The binder covers a largely helical face of an HPt domain-containing protein from Bacteroidota. Methionines, phenylalanines and other nonpolar side chains make up much of this surface, with a short loop and several polar and charged residues among them.

The target sequence is: MSEEKLYDLEQLNAIAAGNDDFVTKMVNMFLEMTPALVDRIEAGLQTQDWAEVRSAAHKMKPSVDMMGIKSLHDVVRGIEGNAKTESNLEQIPDLYFKLTDTLEKVYEQLRSR

The starting binder, a nanobody, is: QVQLQESGGGLVQAGGSLRLSCTTSGLTSSLKALSWFRQAPGEEREFVGAIVMIYGGADYADSVKGRFTISRDNAKNTFYLQMNSLKTEDTAVYYCAALLRWSDLPRGEYDYWGQGTQVTVSS

This is the structural model for those sequences.
């Protein structure tokens, strides 16, 4: 079975105009910073701290977008939006599981590139 | 509407310093990245350096690393390129460019570009 690439660095590569060190720095920052944001979402879910869930999801949006992880575009925004309005809160756990499942695969793909 | 205006270019002797400004106006959405490029006559546009807003750090092309520094003055909506230890090969028109959104499709484009400012380094 062919491995489906879950990220896309084409725009980041183009912005860096061939500066591979810059692209590598951004990938490393993503790998370093993103797990902490996931932990904040989980902690907020466990305590029903919807402001914390919203804040962490909000901060995750640009990093997911920069890495071109298209499958998470609506997932992160769904977590943020539902937490912001405190509506459809029962959907957030399913969105969270999709977030973590996809991110684990993305981390593996980014580390092996 | 978004406008970028470079200023601060001019004639400087090799070994000298110059600070360029990129004044931003009309930004209605979050800025995602701000980059500096340069282009000498008859050559392709060359990346100089960039700052990505989410992480706050800057990175530079190897040819200018250690000599050029990007900084920001939020109160003036202005980004700076400090250029030290200038060489004749730094002679070019310098442009700032802004990215306002990460694209859903792979693209090699910034959303907005300034008109450029000429830097001439004489020996």
């Amino acid at each position: 079975m062919s491995e489906e690439k879950l990220y896309d660095l084409e725009q980041l590569n183009a912005i860096a105009a061939g500066n591979d060190d810059f692209v590598t720095k951004m990938v490393n920052m993503f790998l370093e910073m993103t797990p902490a944001l996931v932990d904040r979402i989980e902690a907020g879910l466990q305590t029903q701290d919807w402001a914390e869930v919203r804040s962490a999801a909000h901060k995750m949006k640009p990093s997911v977008d920069m890495m071109g992880i298209k499958s998470l575009h609506d997932v992160v925004r769904g977590i943020e939006g539902n937490a912001k309005t405190e509506s459809n809160l029962e959907q957030i756990p399913d969105l969270y599981f999709k977030l973590t499942d996809t991110l684990e695969k993305v981390y593996e793909q980014l580390r092996s590139r | 509407q978004v406008q970028l205006q470079e200023s601060g270019g001019g004639l400087v002797q090799a070994g000298g310093s110059l600070r360029l400004s990129c004044t931003t106006s009309g930004l209605t959405s979050s800025l995602k990245a701000l980059s500096w490029f340069r282009q000498a006559p008859g050559e392709e546009r060359e990346f100089v350096g960039a700052i990505v807003m989410i992480y706050g750090g800057a990175d530079y092309a190897d040819s200018v690393k250690g000599r050029f520094t990007i900084s920001r003055d939020n109160a003036k909506n202005t980004f700076y390129l400090q250029m030290n230890s200038l060489k004749t090969e730094d002679t070019a028109v310098y442009y700032c460019a802004a990215l306002l959104r990460w694209s859903d499709l792979p693209r090699g484009e910034y959303d907005y570009w300034g008109q450029g400012t000429q830097v001439t380094v004489s020996s």

Numbering runs sequentially along each chain and follows no antibody scheme. Every structure and binding outcome here is computed, not measured. Each round makes one or two swaps in the baseline, the best binder so far.

At the start, the binder's CDR2 loop lies across the target's Phe22 and nearby methionines, while CDR3 gathers around the target's Gln11 and Ile15.

Round 1 puts asparagine in place of Lys32, a CDR1 residue with no lasting target contact, and glycine in place of Asp104, which grazes the target's Lys70 from CDR3. Predicted affinity is lower, and the baseline stands. Asn32 brushes the target's Pro62 and Gly104 its Gln11, while binder Asp59 gains contact with target Lys25. These small changes do not explain the loss.

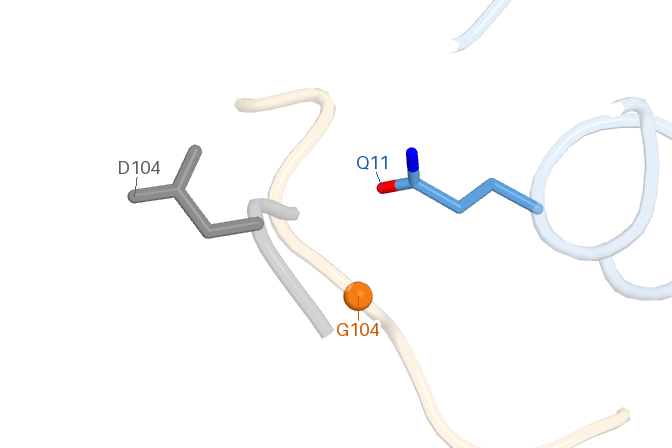
Glycine in place of Asp104 near target Gln11, with the old side chain gray, the new residue orange and the target blue. Throughout, dashed lines are the polar contacts of just the one model drawn; the text follows the consensus of the predictions, so the two can differ.

Round 2 tries phenylalanine in place of Leu99, which rests against the target's Ile15 from CDR3, with serine in place of Asp104, near target Lys70. The pair is dropped, its predicted affinity far lower. Phe99 reaches both Gln11 and Ile15 of the target, and Ser104 skims Gln11. The ring may crowd this spot, though the serine could share the blame.

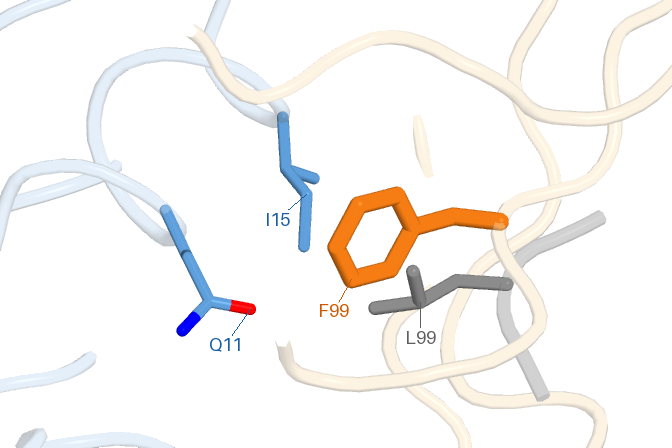
Phenylalanine in place of Leu99, with target Gln11 and Ile15.

Round 3 combines aspartate in place of Gly56, a CDR2 residue with no regular target contact, with glycine in place of Asp104, again beside target Lys70. Predicted affinity is higher, and both swaps enter the baseline. Asp56 finds no steady partner, but the Gly104 backbone hydrogen-bonds to the target's Gln11. Glycine's flexibility may allow this, yet the same swap was part of the loss in round 1, so it cannot take sole credit.

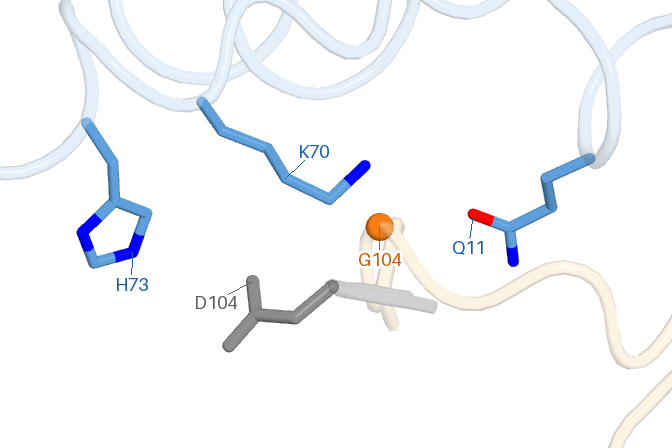
Glycine in place of Asp104, with target Gln11, Lys70 and His73.

In round 4, tyrosine goes in place of Val52, which sits in CDR2 against the target's Phe22 and Met26, and in place of Gly108, which grazes target Ala14 from CDR3. Predicted affinity is much lower, and neither is kept. The complex has no reliable arrangement, so obstruction by either large ring is only a guess.

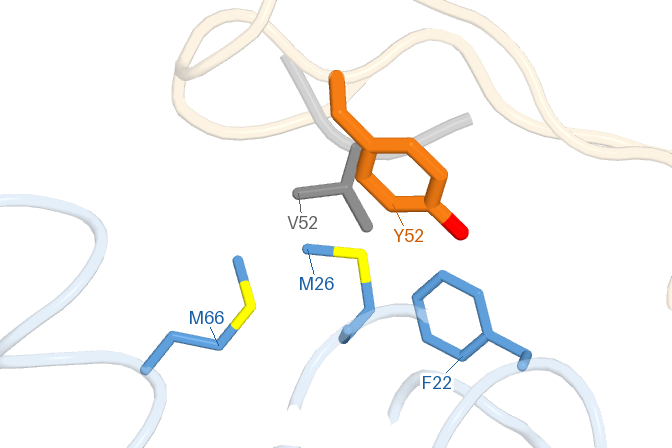
Tyrosine in place of Val52, with target Phe22, Met26 and Met66.

Round 5 brings leucine in place of Tyr55, whose CDR2 ring lies against the target's Met29, Phe30, Met33 and Met66, and phenylalanine in place of Pro106, a CDR3 residue just reaching target Glu10. With predicted affinity far lower, the baseline holds. No trustworthy binding position emerges. Leucine may cover the methionines less well than a flat ring, or Phe106 may disturb CDR3.

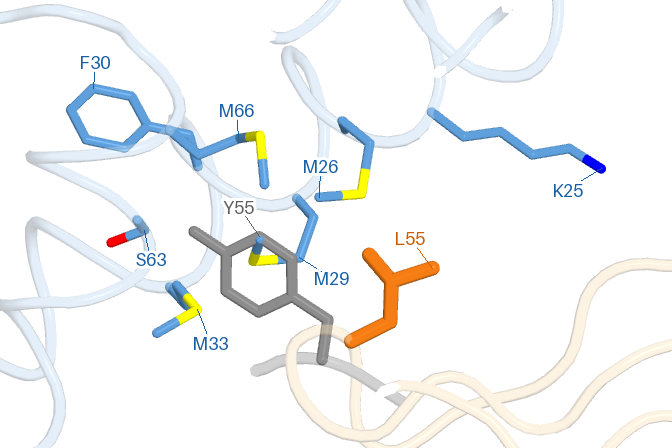
Leucine in place of Tyr55, with target Met29, Phe30, Met33 and Met66 among the neighbors.

Round 6 tests glutamate in place of Gly104, whose backbone bonds to the target's Gln11. Predicted affinity is about the same, and glycine stays. Glu104 has no lasting target contact, while binder Ile54 picks up target Ser63. The hydrogen bond from position 104 therefore appears dispensable.

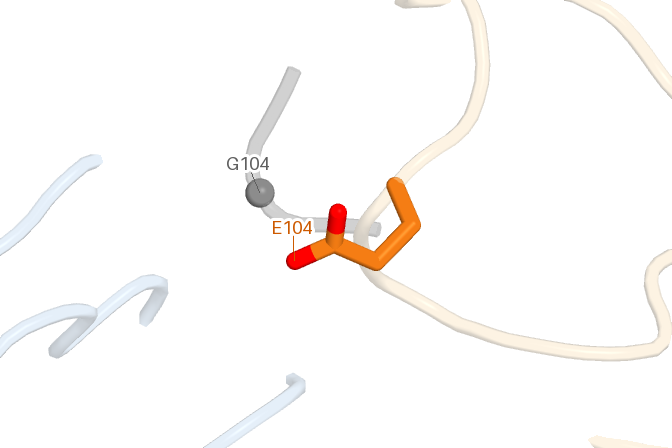
Glutamate in place of Gly104, with no target residue near enough to draw.

Round 7 pairs valine in place of Ala50, which meets the target's Phe22 from CDR2, with alanine in place of Tyr110, a CDR3 residue that leans on target Ile15 and hydrogen-bonds to its backbone. The result is a far lower predicted affinity, and both are discarded. The binder's placement becomes uncertain. Alanine cannot supply the tyrosine's ring or hydroxyl, and valine may crowd Phe22; either could be responsible.

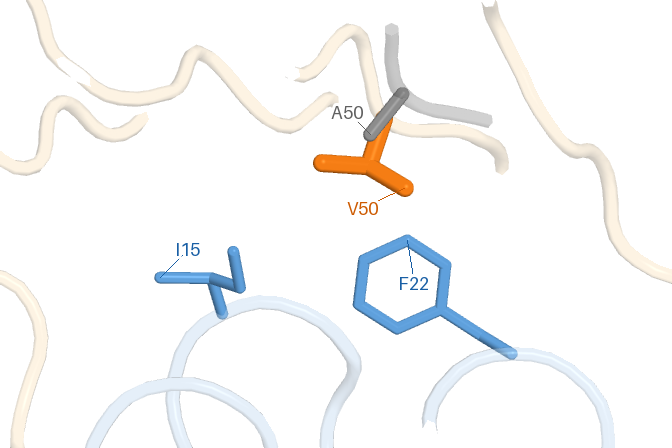
Valine in place of Ala50, with target Ile15 and Phe22.

Round 8 places glycine in place of Pro106, at the fringe of the target's Glu10. Predicted affinity hardly moves, so the baseline is unchanged. Gly106 makes no steady target contact, suggesting that neither the light touch nor proline's rigidity matters much.

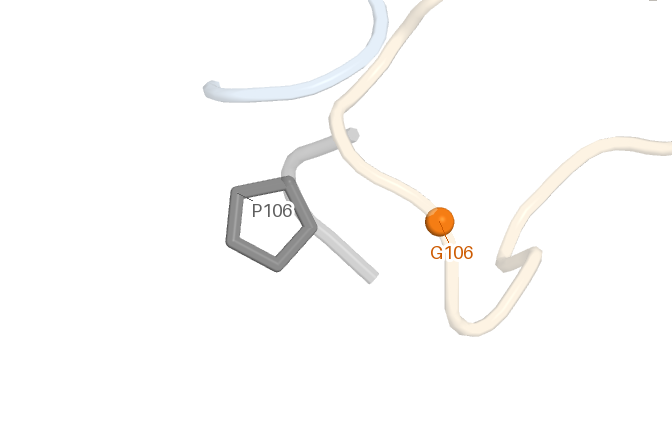
Glycine in place of Pro106, with no target residue within drawing range.

Round 9 has valine in place of Leu99, against the target's Ile15. Predicted affinity stays roughly level, and leucine is retained. Val99 still meets Ile15, so a smaller aliphatic group seems adequate. Elsewhere binder Ile54 gains target Ser63, while binder Phe47, Ala50 and Val52 lose touch with target Asn19, Phe22 and Met26, respectively.

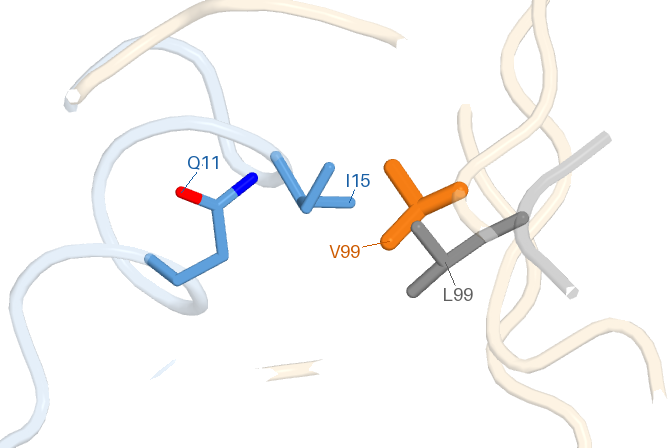
Valine in place of Leu99, with target Gln11 and Ile15.

Round 10 introduces glutamate in place of Tyr55, on the target's methionine-rich patch, and lysine in place of Gly108, beside target Ala14. Predicted affinity is far lower, and the swaps are set aside. Glu55 only skims the target's Met29, and Lys108 only skims Ala14, although binder Ile54 gains target Met29 and Ser63. The likelier cause is the lost ring, since a carboxylate is costly to bury against nonpolar groups, but the lysine is not tested alone.

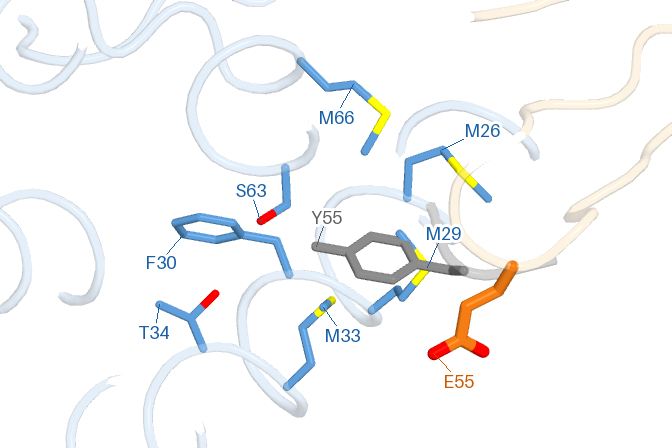
Glutamate in place of Tyr55, with target Met29, Phe30, Met33 and Met66 among the neighbors.

Round 11 uses alanine in place of Gly57, which lightly touches the target's Phe22 and Met26 from CDR2, and in place of Pro106, near target Glu10. Higher predicted affinity makes this the new baseline. Ala57 brushes the target's Met26 and Met29, Ala106 still grazes Glu10, and binder Ile54 gains target Ser63. A methyl group may suit the methionines or steady the loop, but the two swaps cannot be separated.

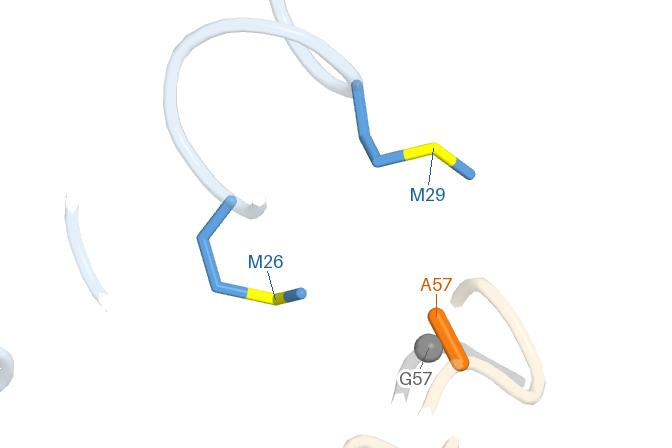
Alanine in place of Gly57, with target Met26 and Met29.

Round 12 changes CDR2 with arginine in place of Ile54, which contacts the target's Pro62 and Ser63, and tyrosine in place of Asp59, which lies against target Phe22 and Lys25. Predicted affinity is much lower, and the baseline remains. The binder docks differently: Arg54 has no steady partner, and Tyr59 meets the target's Met26, Pro62 and Met66, hydrogen-bonding to the Pro62 backbone. These contacts apparently fail to repay the loss of the earlier fit.

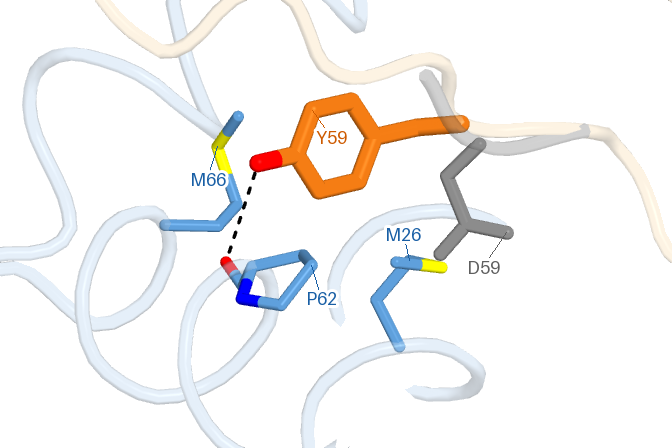
Tyrosine in place of Asp59, with target Met26, Pro62 and Met66.

Round 13 makes a single swap, arginine in place of Asp59, next to the target's Phe22 and Lys25. This gives a far lower predicted affinity and is not kept. No dependable complex is modelled. A long, positive side chain may be repelled by Lys25 or simply lack room.

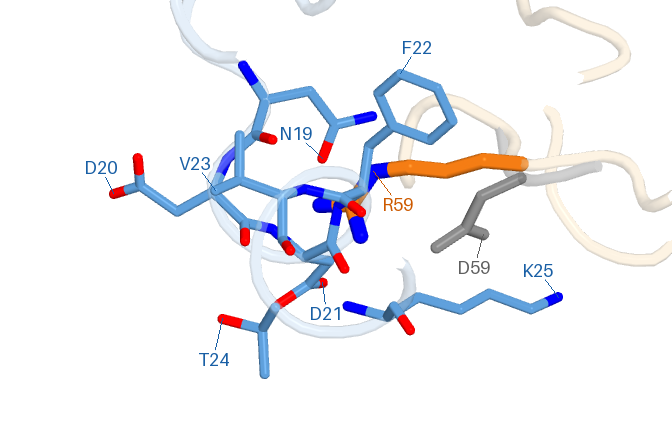
Arginine in place of Asp59, with target Asp21, Phe22 and Lys25 among the neighbors.

Round 14 sets histidine in place of Ala50, against the target's Phe22, and tryptophan in place of Leu105, which grazes target Gln11 from CDR3. Again the baseline stands, as predicted affinity is far lower. The binding position is unresolved. Both losing variants that enlarge Ala50 fit the idea of a tight space, but each carries a second swap.

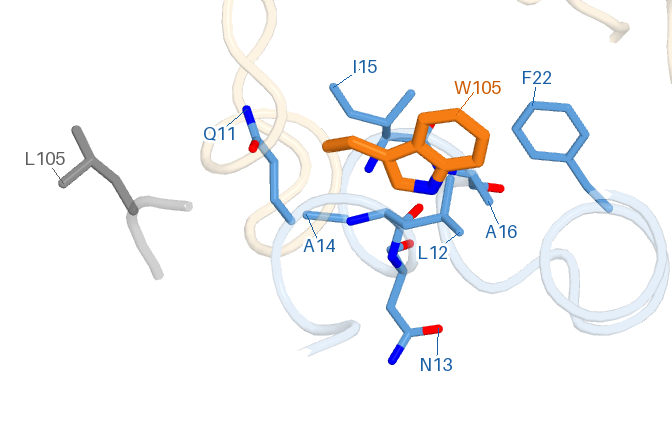
Tryptophan in place of Leu105, with target Gln11, Ala14 and Ile15 among the neighbors.

Round 15 tries tyrosine in place of Leu99, the neighbor of target Ile15. Predicted affinity ends up much lower, and leucine stays. Tyr99 keeps Ile15 and hydrogen-bonds to the target's Gln11, and binder Ala33 and Phe47 gain target Ile15 and Phe22, respectively. However, binder Ser103 and Gly104 lose their backbone bonds to Gln11, and binder Trp102 loses target Leu12. The ring probably displaces CDR3, which would also fit the phenylalanine result and the tolerance of valine.

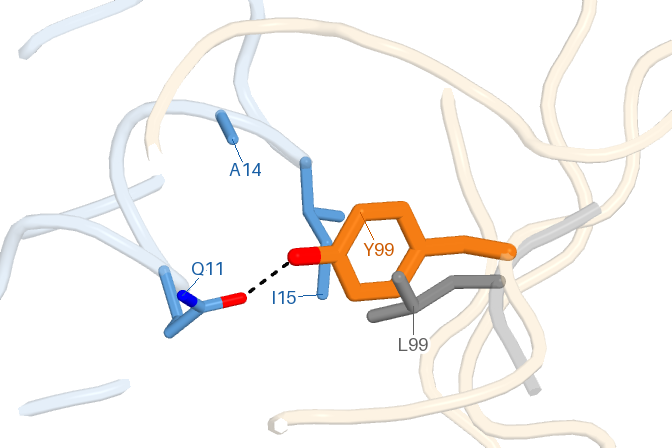
Tyrosine in place of Leu99, with target Gln11, Ala14 and Ile15.

Round 16 joins phenylalanine in place of Tyr55, on the target's methionines and Phe30, with aspartate in place of Gly108, which now skims target Gln11, Ala14 and Ile15. Predicted affinity is essentially unchanged, and neither is adopted. Phe55 keeps the tyrosine's contacts and adds target Met26, Asp108 hydrogen-bonds to Gln11, and binder Phe37 loses target Ala17. Unless the swaps offset each other, position 55 can do without its hydroxyl.

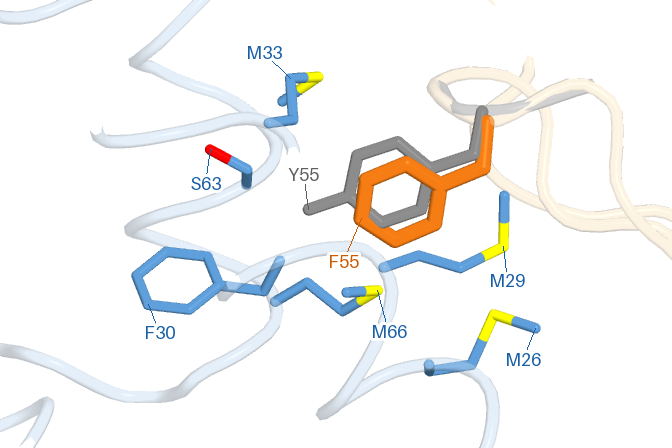
Phenylalanine in place of Tyr55, with target Met26, Met29, Phe30, Met33, Ser63 and Met66.

Round 17 offers threonine in place of Leu105, which only just reaches the target's Gln11. Predicted affinity is little altered, and the baseline carries on. Thr105 touches Gln11 just as lightly, so leucine's nonpolar bulk seems to add little.

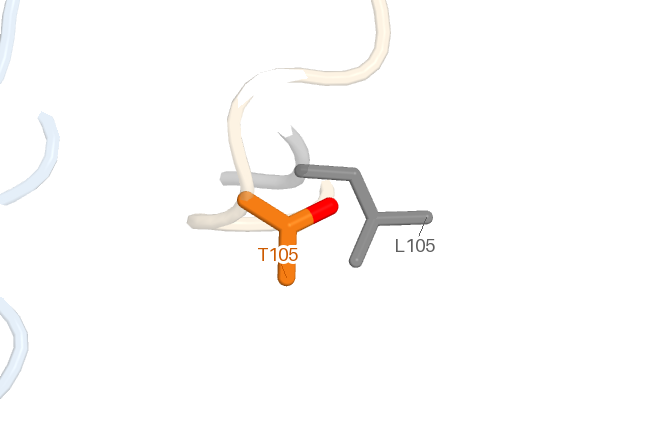
Threonine in place of Leu105, with no target residue close enough to show.

Round 18 puts glutamate in place of Asp59, alongside the target's Phe22 and Lys25. Predicted affinity is higher, and the swap is kept. Glu59 retains both contacts and forms a salt bridge with Lys25, while binder Phe37 loses target Ala17. The extra methylene probably brings the carboxylate within reach of the lysine, outweighing its new closeness to the target's negative Asp21.

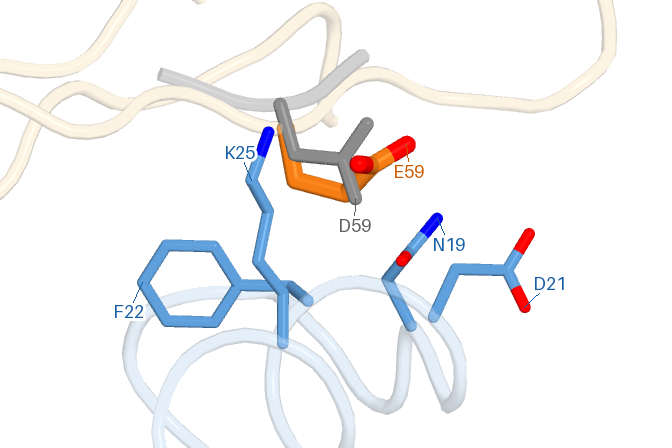
Glutamate in place of Asp59, with target Asn19, Asp21, Phe22 and Lys25.

This design is the best overall, with a confidently modelled interface and a predicted affinity far higher than at the start. It carries Asp56, Ala57, Glu59, Gly104 and Ala106.

Its sequence is: QVQLQESGGGLVQAGGSLRLSCTTSGLTSSLKALSWFRQAPGEEREFVGAIVMIYDAAEYADSVKGRFTISRDNAKNTFYLQMNSLKTEDTAVYYCAALLRWSGLARGEYDYWGQGTQVTVSS

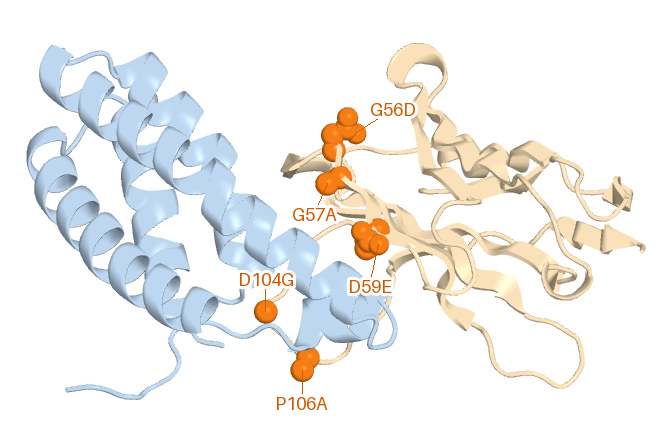
The final complex, with the target pale blue, the binder pale orange and the side chains that differ from the start as orange spheres.

The predictions favor a binder that covers this target's nonpolar surface without crowding it. In CDR2, that means an aromatic ring at 55 over the target's Met29, Phe30, Met33 and Met66, and compact nonpolar residues at 50, 52, 54 and 57, though the evidence for these comes from paired swaps. At 59 they favor glutamate, negative and long enough to pair with target Lys25. Binder Tyr60 and Lys65 add a backbone hydrogen bond to target Asn19 and a salt bridge to target Asp21, respectively.

In CDR3, the favored design holds the target's Ile15 with a modest aliphatic residue at 99, together with Trp102 and Tyr110, while Ser103 bonds to target Gln11. Trp102 and Ser103 are never varied, and Tyr110 only in a pair, so their importance is inferred mainly from their contacts. Binder positions 104 to 106 tolerate some variety. The clearest things to avoid are an aromatic ring at 99 and arginine at 59; less certainly, the predictions also disfavor losing the ring at 55 or 110 and adding bulk beside the target's Phe22.